Target, a glutaredoxin domain-containing protein: MIKIYTKNNCMPCKMSKNWFKGKGHTFTEVNVDENLEGLNELLTMNLRTLPVVFKDGEFVSMGFAPNKWEEFK

Starting nanobody: QWQLVESGGGLVQAGGSLRLSCTASGFTVSDHIMGWYRQTAGNEREWVAFINTRGRTAYADSVKGRFTISRDNAKNTVYLQMNSLKPEDTAVYYCAAAVFVQLVKIHIIEYYWGQGTPVTVSS

Here is the predicted structure of the unmutated complex.
């Protein structure tokens, strides 16, 4: 399962969601502007670059990084 | 120039209350996610509360029901009302503003911090 941390008005977040949709991937989104516990989760993990992508509970990437997502099934 | 100035800290008995203030200059507090953190000697800063641009709030489990974050936009000030204080609430309390910087492939989250205000809760 793909989980993406985003915020409002974040172009690289939008680019990332569009990339996943274009490849036919489903994902859950945690918008840190609205889910403030989600913001604290990221900051506690010292993940300070959006978007943040997890796959199957494991950290994958920060930022728009399609090269790291090419192997997703 | 961005500045955050905390005030309202001090010595209080357990069960008592304090209200911390954080006044911002150089930016508008309602444009940012604002927060409170606290730090005890030898430990990392611990999250206490956030308030977002729409006024939604979130709290650490250890303070839920006792602490309230709020905002007065006319005074450009964020507050932390601390009730039912316990000795374990003793810490230096820091105000924070989340700063988001968008680049082409990334959106960076930085914090801008105040200098802190000490709170001591005696038993």
């Amino acid at each position: 399962m793909i989980k993406i941390y985003t915020k409002n008005n974040c172009m690289p977040c939008k680019m990332s969601k569009n990339w996943f949709k274009g490849k036919g991937h489903t994902f859950t989104e945690v918008n840190v502007d609205e889910n403030l516990e989600g913001l604290n989760e990221l900051l506690t993990m010292n993940l300070r670059t959006l978007p943040v992508v997890f796959k199957d509970g494991e950290f994958v990437s920060m930022g728009f990084a399609p090269n790291k997502w090419e192997e997703f099934k | 120039q961005w500045q955050l100035v905390e005030s309202g800290g001090g010595l209080v008995q357990a069960g008592g209350s304090l209200r911390l203030s954080c006044t911002a200059s150089g930016f508008t507090v309602s444009d940012h996610i604002m927060g409170w953190y606290r730090q005890t000697a030898g430990n990392e800063r611990e999250w206490v509360a956030f308030i977002n641009t729409r006024g939604r709030t979130a709290y650490a489990d250890s303070v839920k029901g006792r602490f309230t974050i709020s905002r007065d936009n006319a005074k450009n000030t964020v507050y932390l009302q601390m009730n039912s204080l316990k000795p374990e609430d003793t810490a230096v309390y820091y105000c924070a503003a989340a700063v988001f910087v968008q680049l082409v492939k990334i959106h960076i989250i930085e914090y801008y911090w105040g200098q802190g205000t000490p709170v001591t809760v005696s038993s």

The site spanned target helices and loops. Binder Ile33, Trp47, Phe50 and Ala58 covered a helical patch formed by target Leu36, Leu39 and Asn40, while binder Arg54 and Arg56 made salt bridges with target Glu34. CDR3 formed backbone hydrogen bonds with target Arg48, Leu50 and Phe64. Numbering is sequential along each chain, not an antibody scheme. All structures and binding outcomes here were computed rather than measured. Each mutant was built on and compared with the template, the best design so far.

Computed for I51Y, A58K and F100L together: weaker binding to the target. In the template, Ala58 lay against target Leu36, Ile51 only grazed it, and Phe100 met target Lys7 and Leu50. The mutant could not be placed reliably. Crowding by lysine or loss of the aromatic ring might have contributed, but neither was isolated.

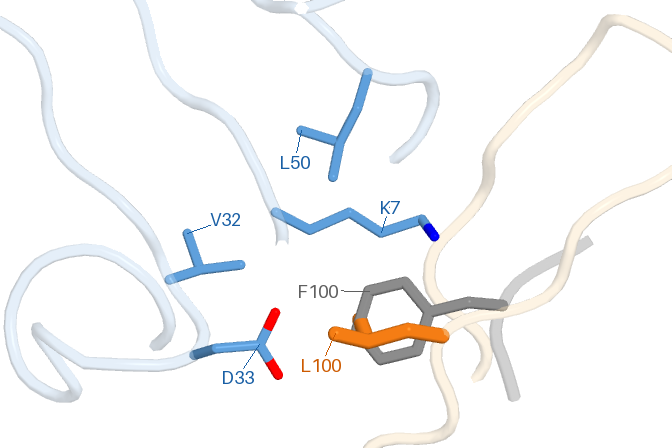
F100L, with the old side chain in gray, the new one in orange, and target Lys7, Val32, Asp33 and Leu50 in blue. Only one of the repeated predictions is pictured each time, with dashes for its possible hydrogen bonds; the text goes by what most predictions agree on, which may be fewer bonds.

With I33Y made in CDR1, binding was predicted to be poorer. Binder Ile33 had rested on target Leu36 and Leu39, a natural match of aliphatic side chains. No dependable structure showed why tyrosine fared worse in this template.

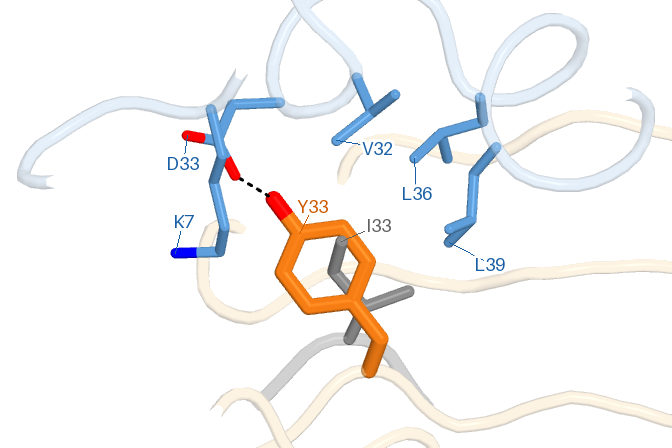
I33Y beside target Val32, Asp33, Leu36 and Leu39.

The I109V mutant was built from the template and modelled as neither stronger nor weaker. Valine kept this CDR3 position's backbone hydrogen bond and packing with target Arg48, but lost isoleucine's contacts with target Leu43 and Leu50. That extra reach seemed dispensable, and the template was unchanged.

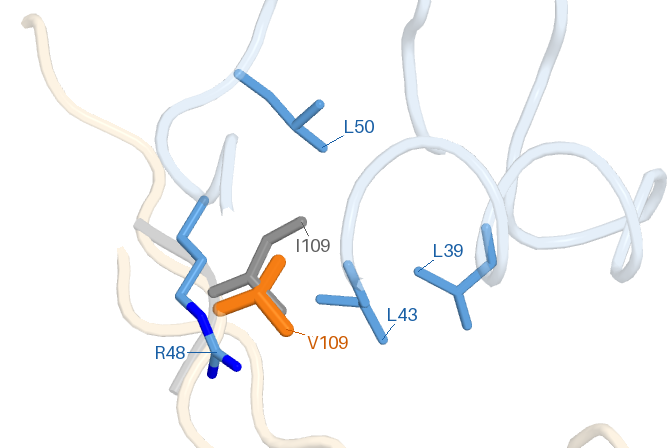
I109V among target Leu39, Leu43, Arg48 and Leu50.

On the prediction for I33L, R56K and I109Q, binding would be much weaker. No trustworthy complex emerged. Binder position 33 stayed aliphatic and 56 stayed positive, whereas 109 gained a polar amide where isoleucine had met target Leu43 and Leu50. That mismatch was a plausible cause, though inseparable from the other replacements.

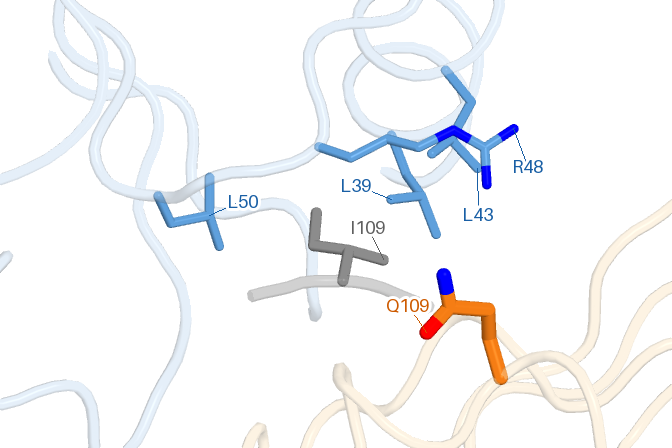
I109Q laid onto the template's pose, near target Leu39, Leu43, Arg48 and Leu50.

Owing to F50V, the modelled complex weakened. Phe50 in CDR2 had spanned target Leu36, Leu39 and Asn40. The mutant's placement was uncertain, but a short, branched valine probably could not cover that stretch of helix.

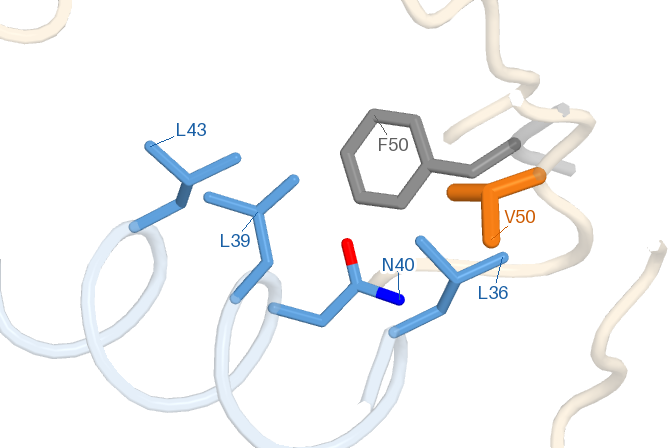
F50V facing target Leu36, Leu39, Asn40 and Leu43.

Computed for I51V, N52I and L103F: far weaker binding, with no reliable arrangement of the chains. Binder Ile51 and Leu103 had been marginal to the interface, while Asn52 had touched target Leu36 and hydrogen-bonded to the backbone of target Asp33. An isoleucine side chain cannot make that bond, leaving N52I the likeliest, though unproven, cause.

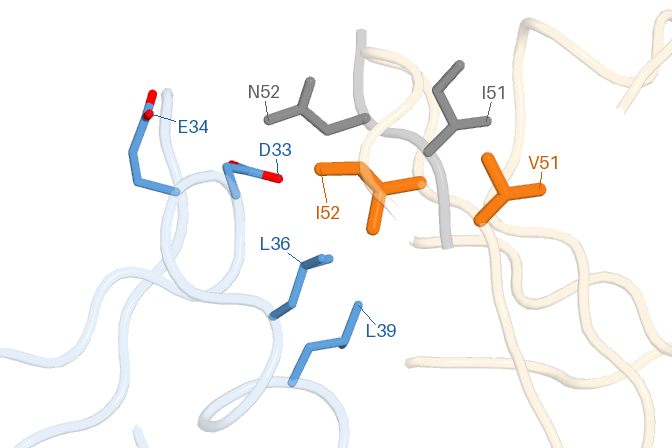
N52I and I51V near target Asp33, Glu34, Leu36 and Leu39.

With A58L in place, binding was expected to be poorer. The methyl group of binder Ala58 had sat against target Leu36. No firm pose was obtained, but this result and the earlier mutant carrying lysine here were both consistent with limited room.

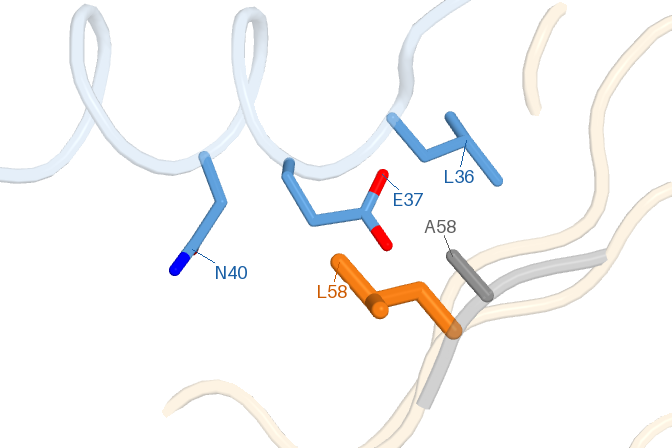
A58L beside target Leu36, Glu37 and Asn40.

The I109Y mutant was predicted to bind about as well as the template and was not kept. Tyrosine preserved the backbone bond to target Arg48 and contacts with target Leu43 and Leu50, and also reached target Lys7 and Leu39. Elsewhere, binder Ile33 lost target Leu36. The ring apparently fitted without net benefit.

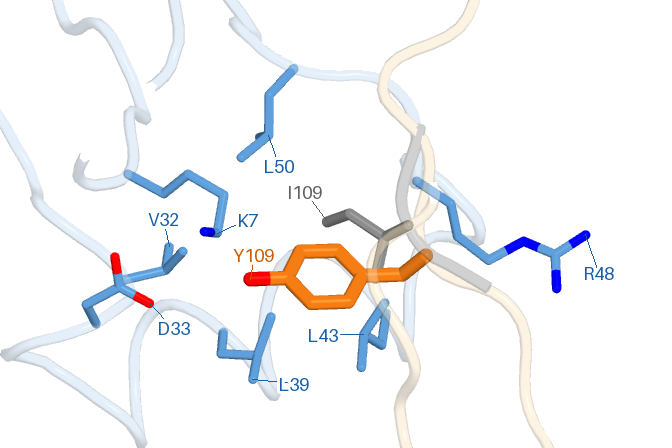
I109Y among target Lys7, Leu39, Leu43, Arg48 and Leu50.

On its prediction, I109L would make binding no different, so Ile109 stayed. Leucine retained target Leu43 and Arg48, including the backbone bond, but lost target Leu50. The position seemed to accept varied hydrophobic shapes that preserved the backbone pairing.

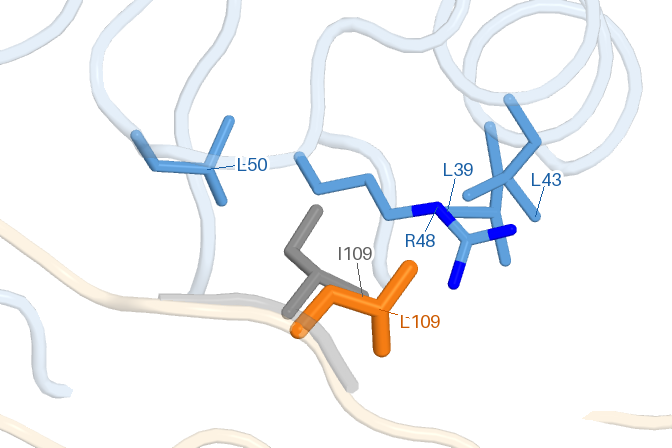
I109L with target Leu39, Leu43, Arg48 and Leu50.

After I106M, the modelled complex held about as before, and the template stood. Binder Ile106 had touched target Thr49 and Gly63, while methionine kept only the threonine. A longer, flexible chain appeared to offer nothing here.

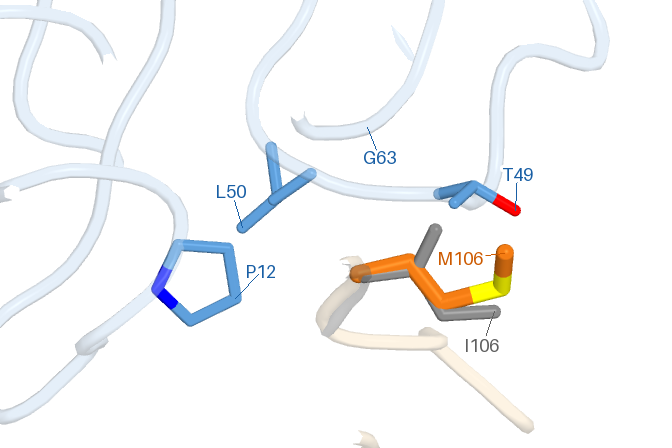
I106M near target Pro12, Thr49, Leu50 and Gly63.

Computed for F50M, K105Y and Y111I: much tighter binding, and this mutant became the template. Binder Met50 covered the same helical residues as phenylalanine, and Ile111 kept tyrosine's contact with target Leu43. Binder Tyr105 lost lysine's packing and backbone bond with target Phe64, while framework Tyr37 gained a hydrogen bond to target Asn40. These contacts did not explain so large a gain, and no single replacement could be credited.

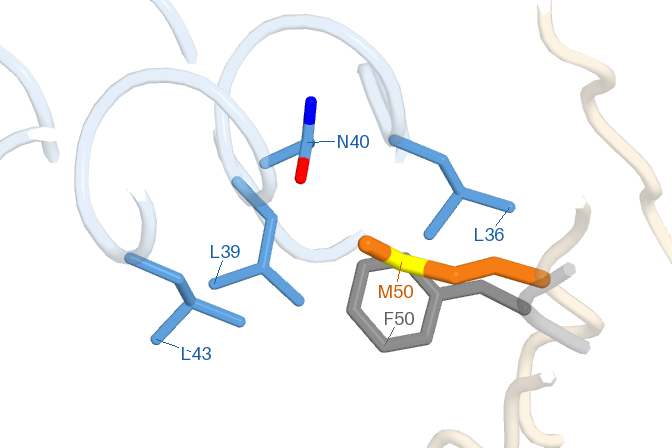
F50M facing target Leu36, Leu39, Asn40 and Leu43.

With I33Y made on the new template, predicted binding was comparable, and the replacement was not kept. Tyrosine held target Leu36 and Leu39 and added a hydrogen bond to target Asp33, perhaps offset by losses such as binder Phe100 leaving target Leu50. Its earlier penalty apparently depended on the surrounding binder sequence.

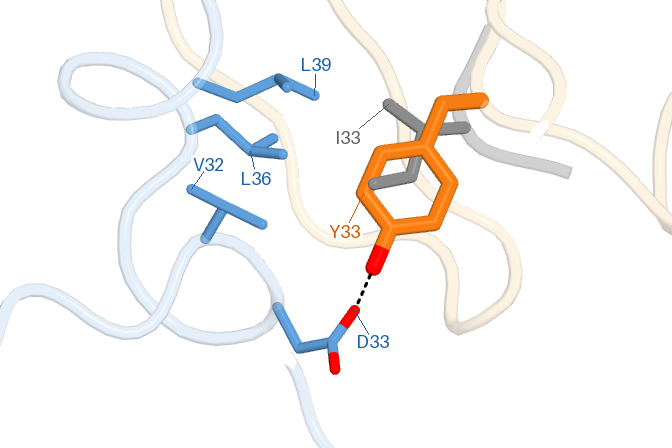
I33Y with target Val32, Asp33, Leu36 and Leu39.

The H107V mutant was modelled as by far the stronger binder and became the template. Valine kept the backbone bond to target Leu50 and the packing with target Cys10 and Leu50, exchanging target Lys7 for Pro12. A compact nonpolar side chain that favors an extended backbone plausibly suited this spot better than a polar imidazole.

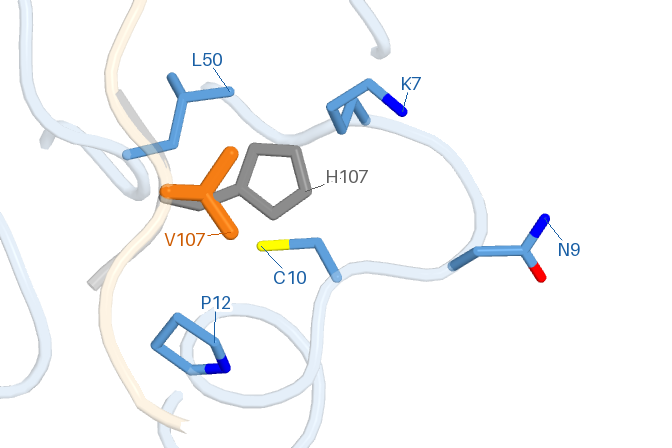
H107V among target Lys7, Asn9, Cys10, Pro12 and Leu50.

On the prediction for V29I, M50F and I111E, binding would be far weaker. Binder position 29 had no consistent target contact before or after. Binder Phe50 added target Leu43, and Tyr37 lost its bond to target Asn40. Binder Glu111 formed a salt bridge with target Arg48 but also lay against target Leu43, where stripping water from a charge may have cost more than the bridge returned.

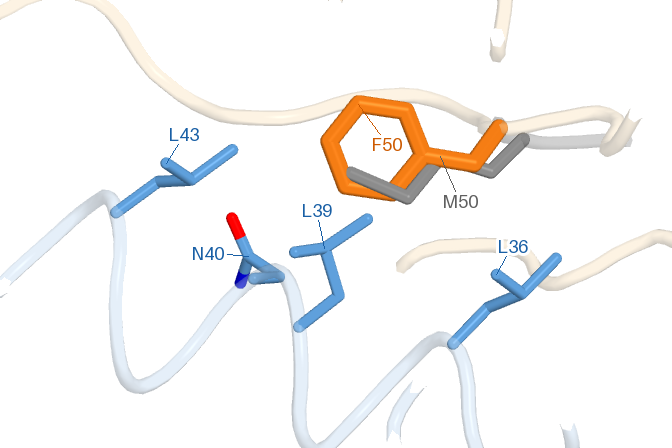
M50F in the triple mutant, beside target Leu36, Leu39, Asn40 and Leu43.

With M50F alone, the computed complex stayed about as stable, and Met50 was retained. Phenylalanine again reached target Leu43, and binder Tyr37 again lost its bond. The preceding drop therefore seemed to require another replacement, most plausibly I111E. The result also suggested that the earlier triple gain owed more to K105Y or Y111I than to F50M.

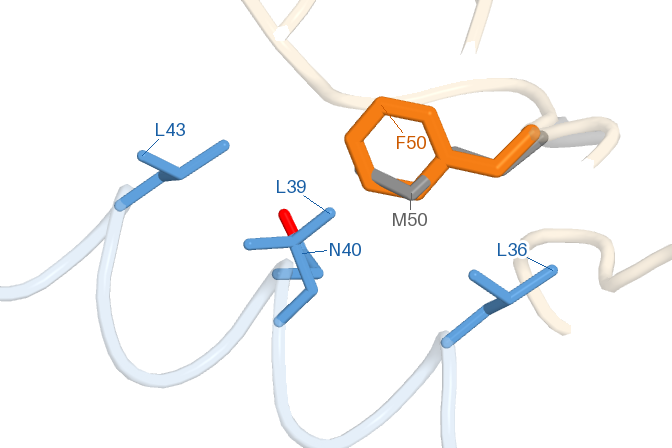
M50F alone, beside target Leu36, Leu39, Asn40 and Leu43.

Computed for Q102L, I108W and I109K: much weaker binding, without a credible pose. Binder Gln102 and Ile108 had only skimmed the target, whereas Ile109 had lain against target Arg48 and Leu50. Lysine there would put a positive charge beside an arginine and a leucine, a likely penalty, although the bulky tryptophan or the lost glutamine could also have mattered.

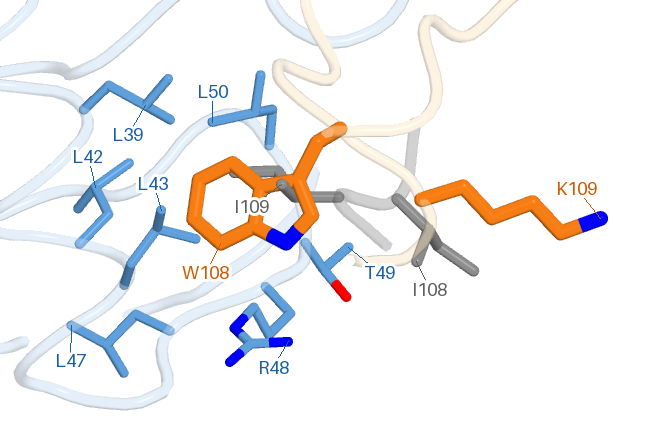
I108W and I109K near target Leu43, Leu47, Arg48, Thr49 and Leu50.

With I106S made, binding was predicted to be better, and serine entered the template. Like isoleucine in this background, it made only glancing contact. Nearby, binder Tyr105 gained packing and a backbone bond with target Phe64, and binder Ile108 met target Thr49, although some contacts went, including binder Val107's packing with target Leu50. The smaller, polar residue may have let CDR3 settle differently.

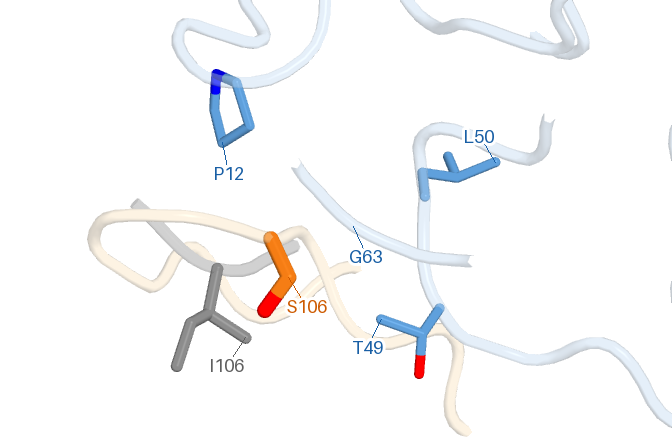
I106S near target Pro12, Thr49, Leu50 and Gly63.

The L103V mutant was modelled as neither stronger nor weaker than the template and was not kept. Both side chains merely brushed target Pro12, consistent with a peripheral position. Binder Gln102 moved its hydrogen bond from the backbone of target Asn9 to that of target Met11.

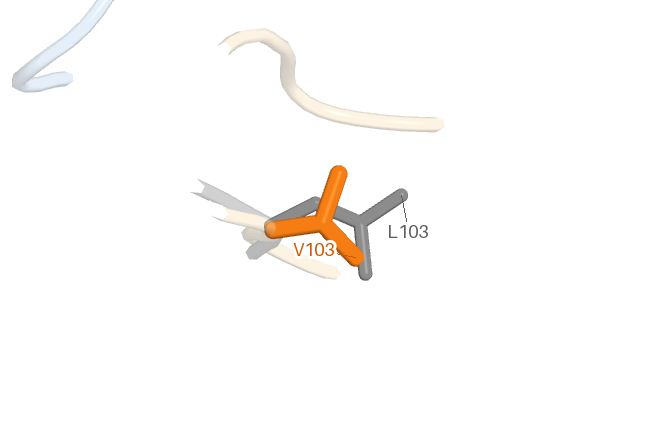
L103V, with no target residue close enough to be drawn.

The best design carried F50M, K105Y, I106S, H107V and Y111I, and was predicted to bind far better than the start: QWQLVESGGGLVQAGGSLRLSCTASGFTVSDHIMGWYRQTAGNEREWVAMINTRGRTAYADSVKGRFTISRDNAKNTVYLQMNSLKPEDTAVYYCAAAVFVQLVYSVIIEIYWGQGTPVTVSS

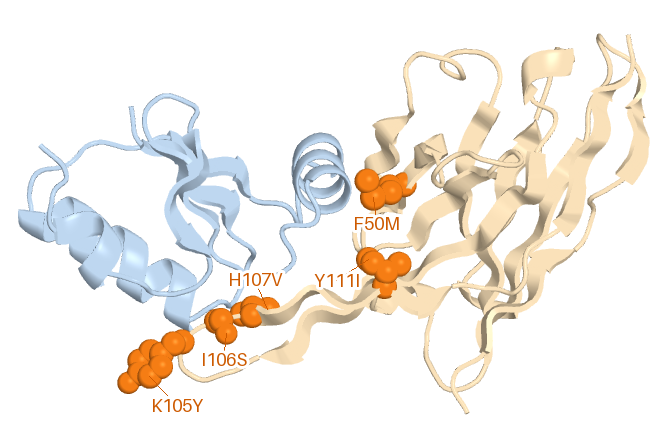
The whole final complex, with the target in pale blue, the binder in pale orange, and side chains that differ from the start as orange spheres.

Against the target helix bearing Leu36, Leu39 and Asn40, the predictions favored hydrophobic cover from binder Ile33, Trp47 and methionine or phenylalanine at 50, with a small alanine at 58. At the polar edge, the best design kept Asn52 bonded to the backbone of target Asp33 and Arg54 paired with target Glu34.

In CDR3, they favored backbone pairing of binder positions 105, 107 and 109 with target Phe64, Leu50 and Arg48, respectively. The clearest side-chain preferences were valine at 107 and serine at 106, while 109 accepted isoleucine, valine, leucine or tyrosine. Binder Phe100 lay against target Lys7, Val32 and Leu50, binder Tyr105 against target Met15 and Phe64, and binder Ile111 against target Leu43, though their individual contributions were not isolated.

The predictions argued against shrinking binder position 50 to valine or enlarging 58 to leucine. Less certainly, since the evidence came from combined replacements, they also disfavored removing the amide at 52, placing glutamine or lysine at 109, and putting a negative charge at 111, even with a salt bridge available.